Designing a minibinder for a DUF433 protein

The binder covers a long surface on a DUF433 domain-containing protein from Chloroflexota. Loops and short strands form one end of this surface, and helices carrying both hydrophobic and charged side chains form much of the rest.

Target sequence: MGASTMLGMPAAVDVPLRTEDGVIRVGRSRVTLDAVIADFHGGASPEEIARHYSALHVSDVYLVIGYYLRNQADIDAYIDAQERLAADARRRYEADHPNDPLRERLIAALAEKRNPGG

Starting binder, 94 residues: MTLEELKELIKELLEVAAEYPEGEANFMVDKFKEIMSLLLEVLEAGFDEETIRQILQEVKDWLEKNIPEFDKAHSDVKEKAEKVLKGIKEYLAQ

This is the structural model for those sequences.
């Protein structure tokens, strides 16, 4: 039962996830578990995910996806909860900021610069 | 503070923000990415000083209103946004 690994490799590997202020992040990066899983569900390979998030090591992405596949119910629940918190925060923001025209102001300024005769 | 220094602060914010995917969980990051990208284009478009100062005043007011809305999960983007705000204030004070 406590025998060493038969291939000279460790019997267990730590999953490179850490939690800070209720948010789960990958490795030593600021990239969230949510972001990696979203790319995975979009069909991205671990290599494509590591190219998308340059702060990630591809080995960490493989470990995280493997961990996800064995813990889908718990991790999906975590992701759903984070999405609900985000949706609630967005609703509160929009209620407090019903008119926010800066975007349109900047777009209009650039459009006028492009077509000054107008 | 010069406009080139301010552009560099904006680029630093955009670099940190680029590590976040678009989506509901990152809506404030998405909003800042869009506004800061547009501001960078404005600062590179060759507007006169009066127009630049007017726009920077509008962006300053927007930043003061919106920076407090960041979640703790996005503290890295918030910190860069605070540096941009400080830079705008310094530029406008000249």

All structures and outcomes here come from computer prediction, and none has been measured in the laboratory. Each design makes substitutions in the running best, initially the starting binder, and is compared with it. Substitutions always refer to the binder, and those made together share a single outcome.

1. What does L38I+E58W do to the starting binder? Result: The pair is predicted to be tolerated, with little change, and the starting binder remains the running best. In helix 2, I38 keeps the leucine's contacts with target L106 and I107 but no longer reaches R103, while binder I35 loses target L106. In helix 3, W58 lies against target R105 without the glutamate's salt bridge. Contact with the broad indole ring may make up for the lost charge pair.

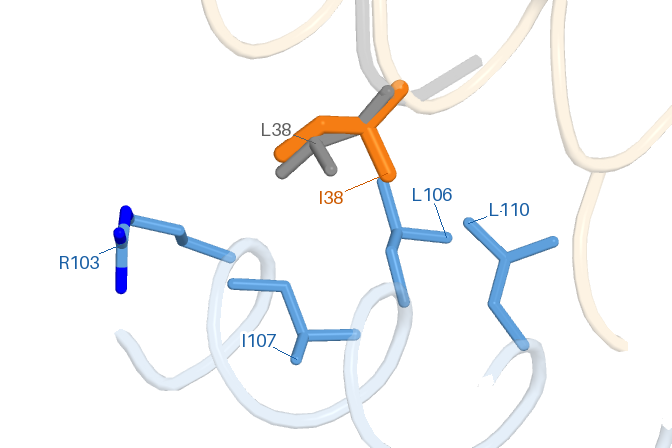
L38I near target R103, L106, I107 and L110, with the old side chain gray, the new one orange and target residues blue. Here and below, any dashes link polar atoms that lie close in one sampled model; the description keeps to bonds found in a majority of the models.

2. How does F27S+K31R+L39Y, all in helix 2, fare? Result: This design is predicted to bind far more weakly and is dropped. Beforehand, F27 rests against target A89, R90 and Y93, K31 lies along Y93, and L39 only grazes target L106. The new binder cannot be placed reliably, so its contacts are unknown. Replacing a large hydrophobic ring with a small polar serine is a plausible cause.

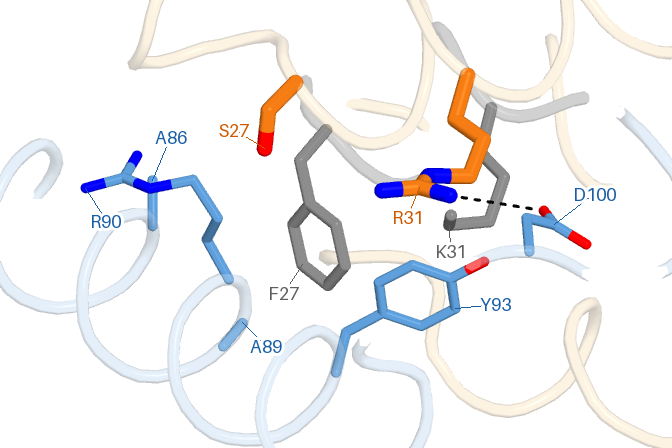
F27S and K31R with target A86, A89, R90, Y93 and D100.

3. What follows from F27V+V59F+E69N? Result: The set is expected to hurt badly, and the running best stands. Besides shrinking F27, it enlarges helix 3 residue V59, which touches target L102, and removes the charge of E69, which sits by target Y93, D96 and H97. Again the placement is too uncertain to interpret. Valine may be too short to stand in for F27, although crowding by F59 could also contribute.

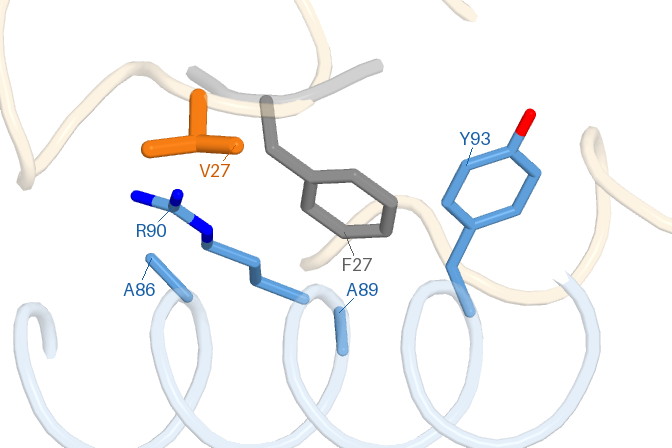
F27V with target A86, A89, R90 and Y93.

4. How does P21E+E69Y+A73P compare with the running best? Result: It is predicted to bind more tightly and becomes the running best. E69 holds a negative charge close to target D96, whereas Y69 hydrogen-bonds to that aspartate and still contacts Y93 and H97. Turning a likely repulsion into an attraction may explain some of the gain. In the loops, E21 keeps target Y53 but loses A35, and P73 keeps target V23, trading a backbone hydrogen bond to R25 for contact with D21.

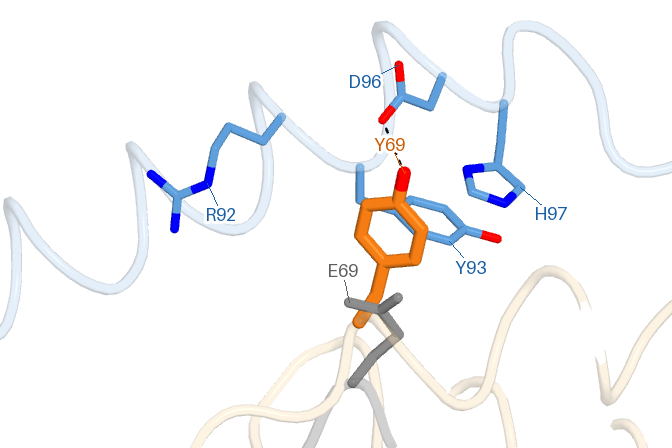
E69Y with target R92, Y93, D96 and H97.

5. What is the effect of A25L+E34D? Result: The pair is predicted to be advantageous and is carried forward. Loop residue A25 makes no consistent contact, but the longer leucine reaches target D34 and Q82. In helix 2, the binder's new D34 preserves the glutamate's salt bridge with target R103. The added surface at position 25 seems the likelier source of the improvement, since even polar target residues offer carbon atoms to rest against.

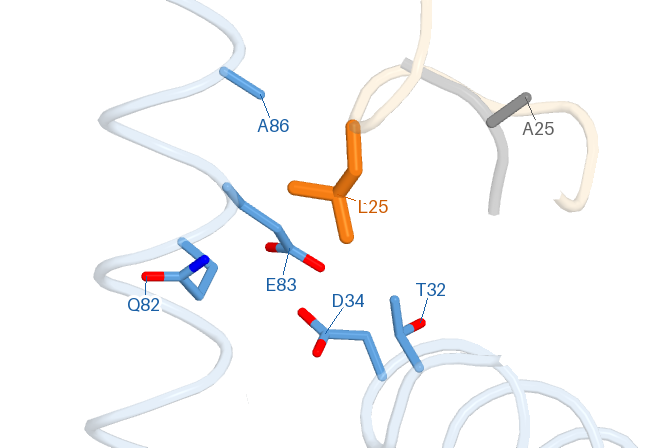
A25L with target T32, D34, Q82, E83 and A86, the old binder laid onto the new pose.

6. What happens with Y20L+K65R? Result: The design is predicted to bind more weakly and is set aside. Loop residue Y20 lies against target R30, which leucine hardly reaches. In helix 3, K65 makes a backbone hydrogen bond to target H97, whereas R65 only brushes H97 and D100. Binder E24 also loses its salt bridge with target R90. An aromatic ring may suit the flat, charged end of R30 better than an aliphatic side chain.

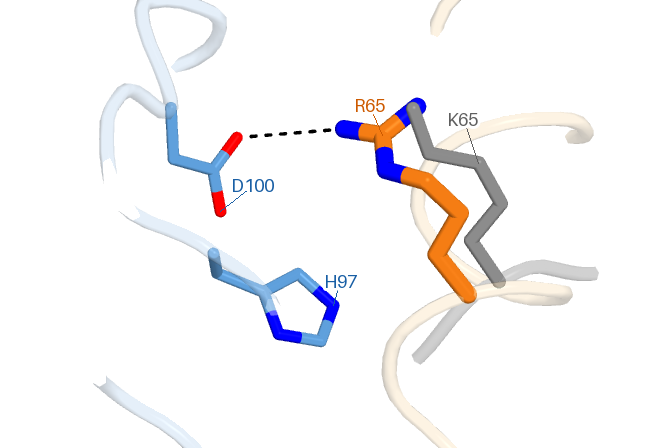
K65R with target H97 and D100.

7. Does E21P+Q54E change the predicted binding? Result: The pair is expected to hurt, so it is not kept. In the running best, E21 now hydrogen-bonds to target T32 and contacts T32, A35 and Y53. The restored proline keeps A35 and Y53 but loses T32. Position 54 in helix 3 has only marginal contact with target R105 either way. The lost hydrogen bond is the more likely cost, apparently outweighing new contacts from binder V16 and D76 to target R30.

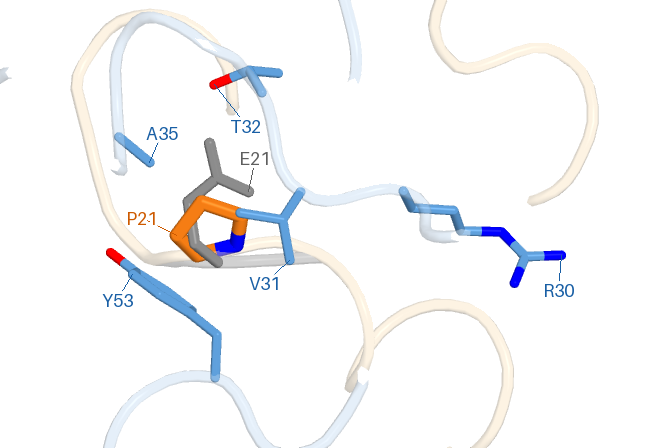
E21P with target R30, V31, T32, A35 and Y53.

8. How does K31H+K72R turn out? Result: It is predicted to be damaging, leaving the running best unchanged. H31 keeps the lysine's contact with target Y93 and adds hydrogen bonds to Y93 and D100. Loop residue R72 touches target D21, as K72 does. These local changes do not explain the outcome, but elsewhere binder L25 loses target D34 and Q82, and binder P73 loses target D21. New hydrogen bonds may come at the expense of fit farther away.

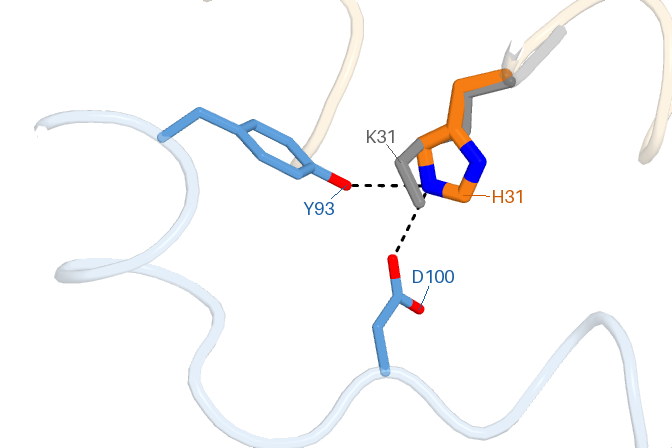
K31H with target Y93 and D100.

9. What does F27H+E58L do? Result: This binder is predicted to bind more weakly and is discarded. The smaller, more polar ring of H27 still meets target R90 and Y93 but misses A89. L58 gives up the salt bridge with target R105 and only skims R105 and L102. Either could matter: histidine probably fills the phenylalanine's place incompletely, and leucine lacks both the charge of glutamate and the reach of tryptophan.

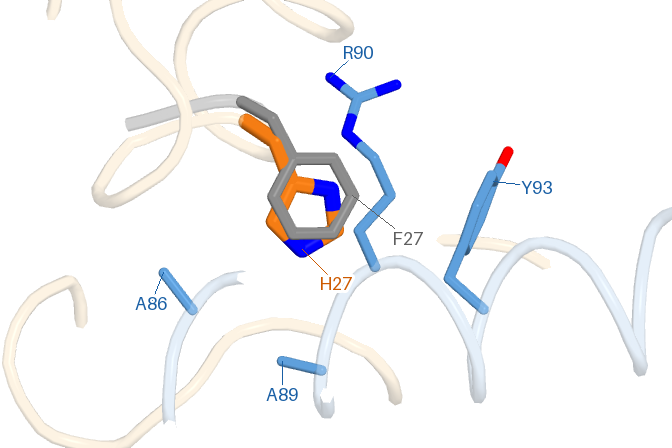
F27H with target A86, A89, R90 and Y93.

10. What comes of E19P+M28L+K72E? Result: The combination is expected to hurt and is not adopted. E19 in helix 1 contacts target R30, whereas proline just grazes target Y53. L28 keeps the methionine's contact with target Y93. E72 puts a negative charge beside target D21, which probably repels it. The nearby loop also shifts: binder Y20 loses target R30, and binder E21 loses its hydrogen bond to target T32 and approaches the like-charged D39.

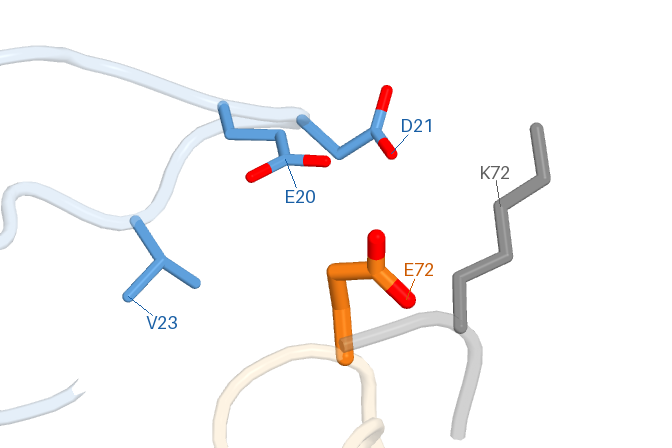
K72E with target E20, D21 and V23.

11. How does the binder respond to E19K+E24S+L25E? Result: It is predicted to bind much more weakly, and the running best stays. K19 loses target R30, loop residue S24 cannot keep the salt bridge with target R90, and E25 leaves target D34 and Q82. Binder E21 again loses its hydrogen bond to target T32. Charge offers a likely explanation, as lysine is a poor partner for R30 and glutamate for the target's acidic D34.

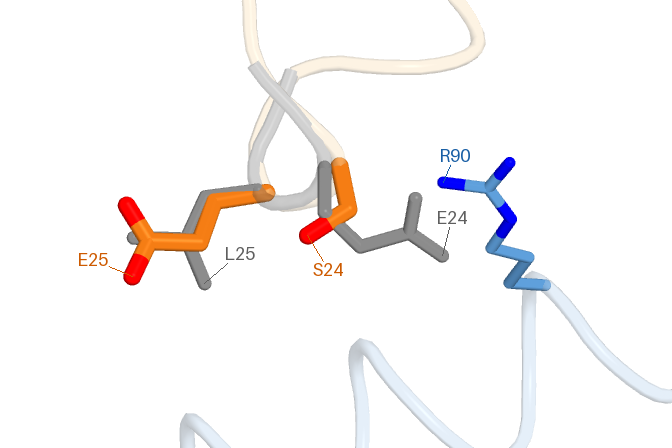
L25E and E24S with target R90, the old binder laid onto the new pose.

12. What is the outcome of K31D+I35V in helix 2? Result: The pair is predicted to be severely damaging and is rejected. K31 lies along target Y93, which the short aspartate scarcely reaches. I35 contacts target L102 and R103, while valine has only slight contact with L102 and L106. Both side chains withdraw from the target, and D31 may also be unwelcome near the target's acidic D100. Their separate shares are unknown.

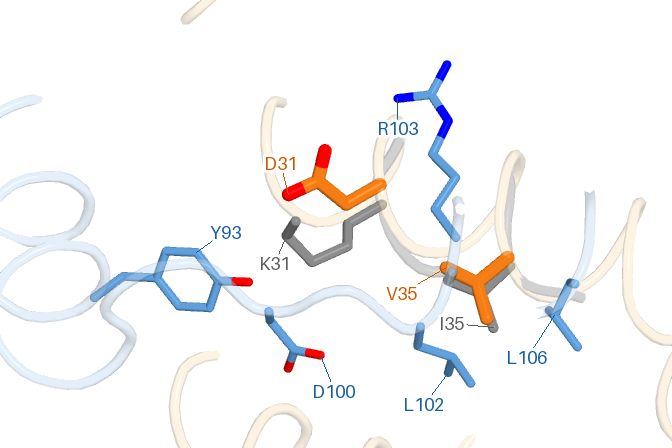
I35V and K31D with target Y93, D100, L102, R103 and L106.

13. Where does Y20R+E21Q+K31R leave the design? Result: It is predicted to bind far more weakly and is not carried forward. R20 hydrogen-bonds to the backbone of target R30, but replaces the tyrosine ring with a positive charge near target R25. Q21 keeps target A35 while losing T32 and Y53. R31 gains a hydrogen bond to target Y93 and a salt bridge with D100. Repulsion and lost contacts in the loop seem to outweigh those gains.

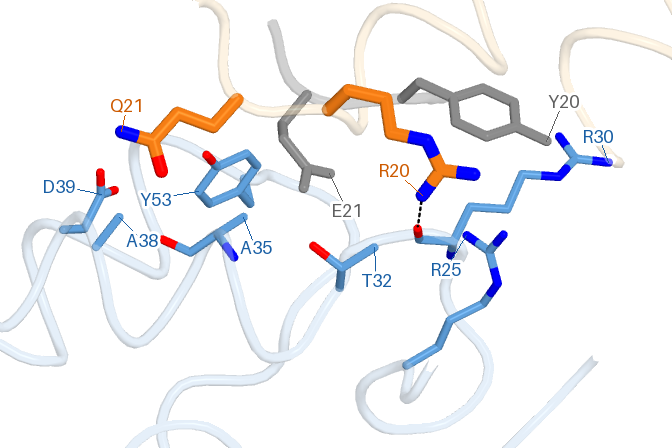
E21Q and Y20R with target R25, R30, T32, A35, A38, D39 and Y53.

14. What does E19Q+I35T+Q54E bring? Result: The set is expected to help, and this design becomes the running best. Q19 keeps its contact with target R30 and adds a hydrogen bond to it, as does binder Y20. T35 retains target L102 but loses R103, and E54 remains at the fringe of target R105. Binder L25 also gains target T32, and binder V42 gains target L106. The bonding around R30 may drive the improvement, which comes despite a smaller side chain at 35.

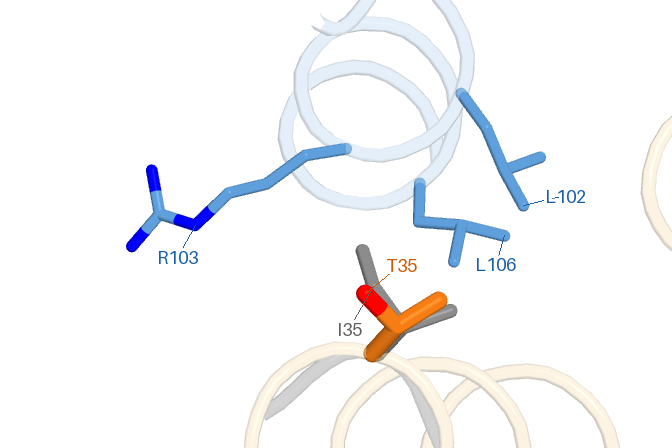
I35T with target L102, R103 and L106.

15. How does Q19R+L25M+K65P perform? Result: These substitutions are expected to hurt greatly and are dropped. R19 still touches target R30, but without the hydrogen bond and with a like charge. M25 keeps target D34 and Q82 while exchanging T32 for E83. P65 loses the lysine's slight contact with target H97, and proline may distort helix 3. Binder Y20 also stops resting against target R30, and binder E21 loses target T32, suggesting a poorer fit around the loop.

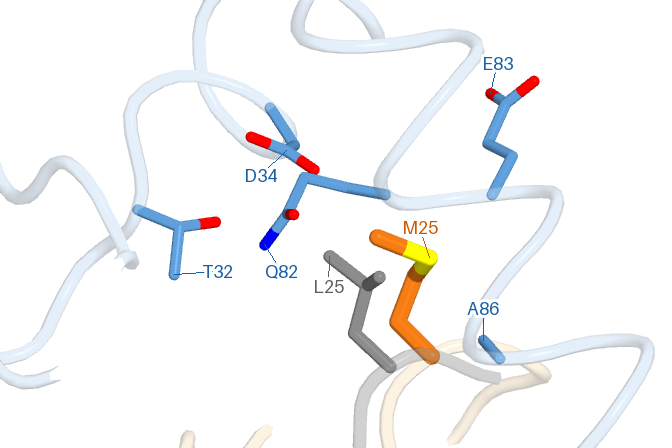
L25M with target T32, D34, Q82, E83 and A86.

16. What difference does E24P+M36F make? Result: The design is predicted to bind more tightly and takes over as the running best. P24 gives up the glutamate's salt bridge with target R90 and only brushes A86. Neither M36 nor F36, in helix 2, consistently touches the target, although binder L39 now contacts target L106. The contacts do little to explain the gain. Proline might stiffen the loop, or phenylalanine might improve the binder's own core.

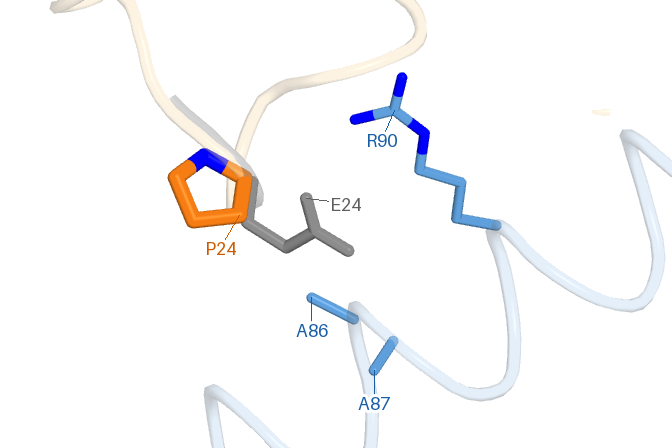
E24P with target A86, A87 and R90.

17. What happens with F27I+E41D? Result: The pair is predicted to be highly damaging and is not kept. I27 holds on to target R90 but loses A89 and Y93. In helix 2, D41 contacts target L110 just as E41 does, while elsewhere binder Y20 loses target R25. Position 27 is the likelier cause: a branched hydrophobic side chain apparently cannot cover the surface that the flat phenyl ring spans.

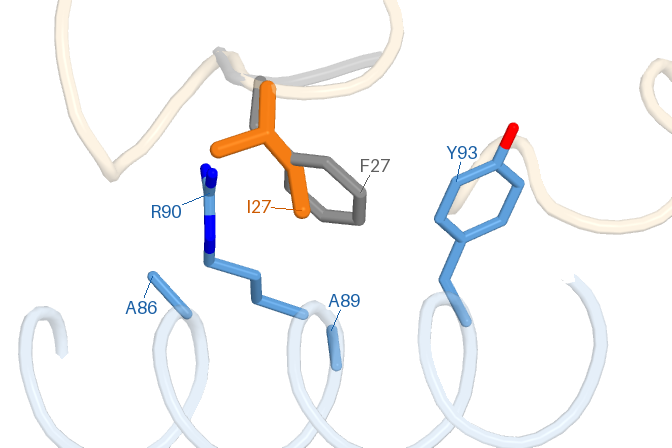
F27I with target A86, A89, R90 and Y93.

18. How does E41A+P73W compare? Result: It is predicted to bind much more weakly, so the running best is retained. A41 still touches target L110. W73 keeps target V23 but loses the proline's contact with D21, and binder Y20 again loses target R25. These modest changes do not fully explain so large a drop. A bulky, more flexible residue may unsettle the loop at 73, or shortening E41 may cost more than its contacts suggest.

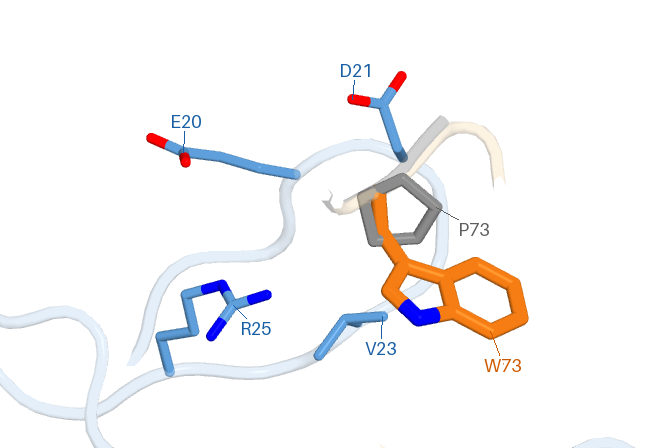
P73W with target E20, D21, V23 and R25.

The overall best is design 16, which carries E19Q+P21E+E24P+A25L+E34D+I35T+M36F+Q54E+E69Y+A73P. It is predicted to bind far more tightly than the starting binder, and its interface is modelled with confidence.

Final binder: MTLEELKELIKELLEVAAQYEEGPLNFMVDKFKDTFSLLLEVLEAGFDEETIREILQEVKDWLEKNIPYFDKPHSDVKEKAEKVLKGIKEYLAQ

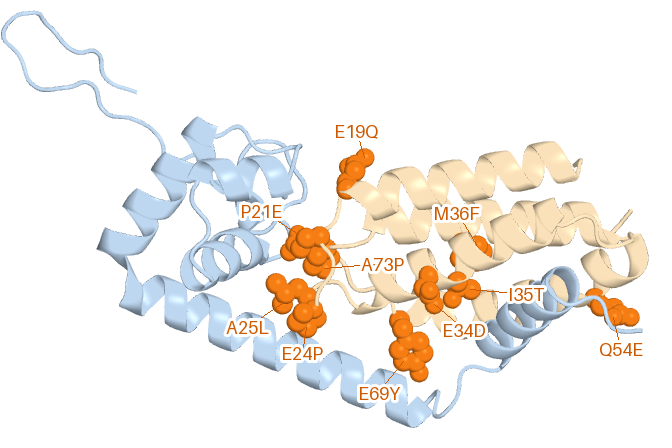
The whole final complex, with the target pale blue, the binder pale orange and side chains that differ from the start shown as orange spheres.

What does this target want from a binder? Around target Y93, the predictions favor aromatic side chains: phenylalanine at binder position 27, spanning target A89, R90 and Y93, and tyrosine at 69, hydrogen-bonding to target D96. Binder M28, K31 and N66 also surround Y93. Along the target's L102, L106, I107 and L110, they favor a mostly hydrophobic face that includes binder L38, L39, V42, V59 and W62, with threonine accepted at 35. Acidic residues at binder positions 34 and 58 pair with target R103 and R105, although a design with W58 is tolerated.

At the loop end, the favored binder has Q19 and Y20 hydrogen-bonded to target R30, E21 bonded to target T32, L25 against target D34 and Q82, and a compact P73 beside target D21 and V23.

The predictions argue against smaller replacements for F27, positive charge at binder positions 19 and 20, negative charge at 25, 31 and 72, and proline at 65 within helix 3. Because every design changes several residues, these preferences are inferences. Overall, the predictions favor keeping both ends of the interface seated over adding a local hydrogen bond or salt bridge.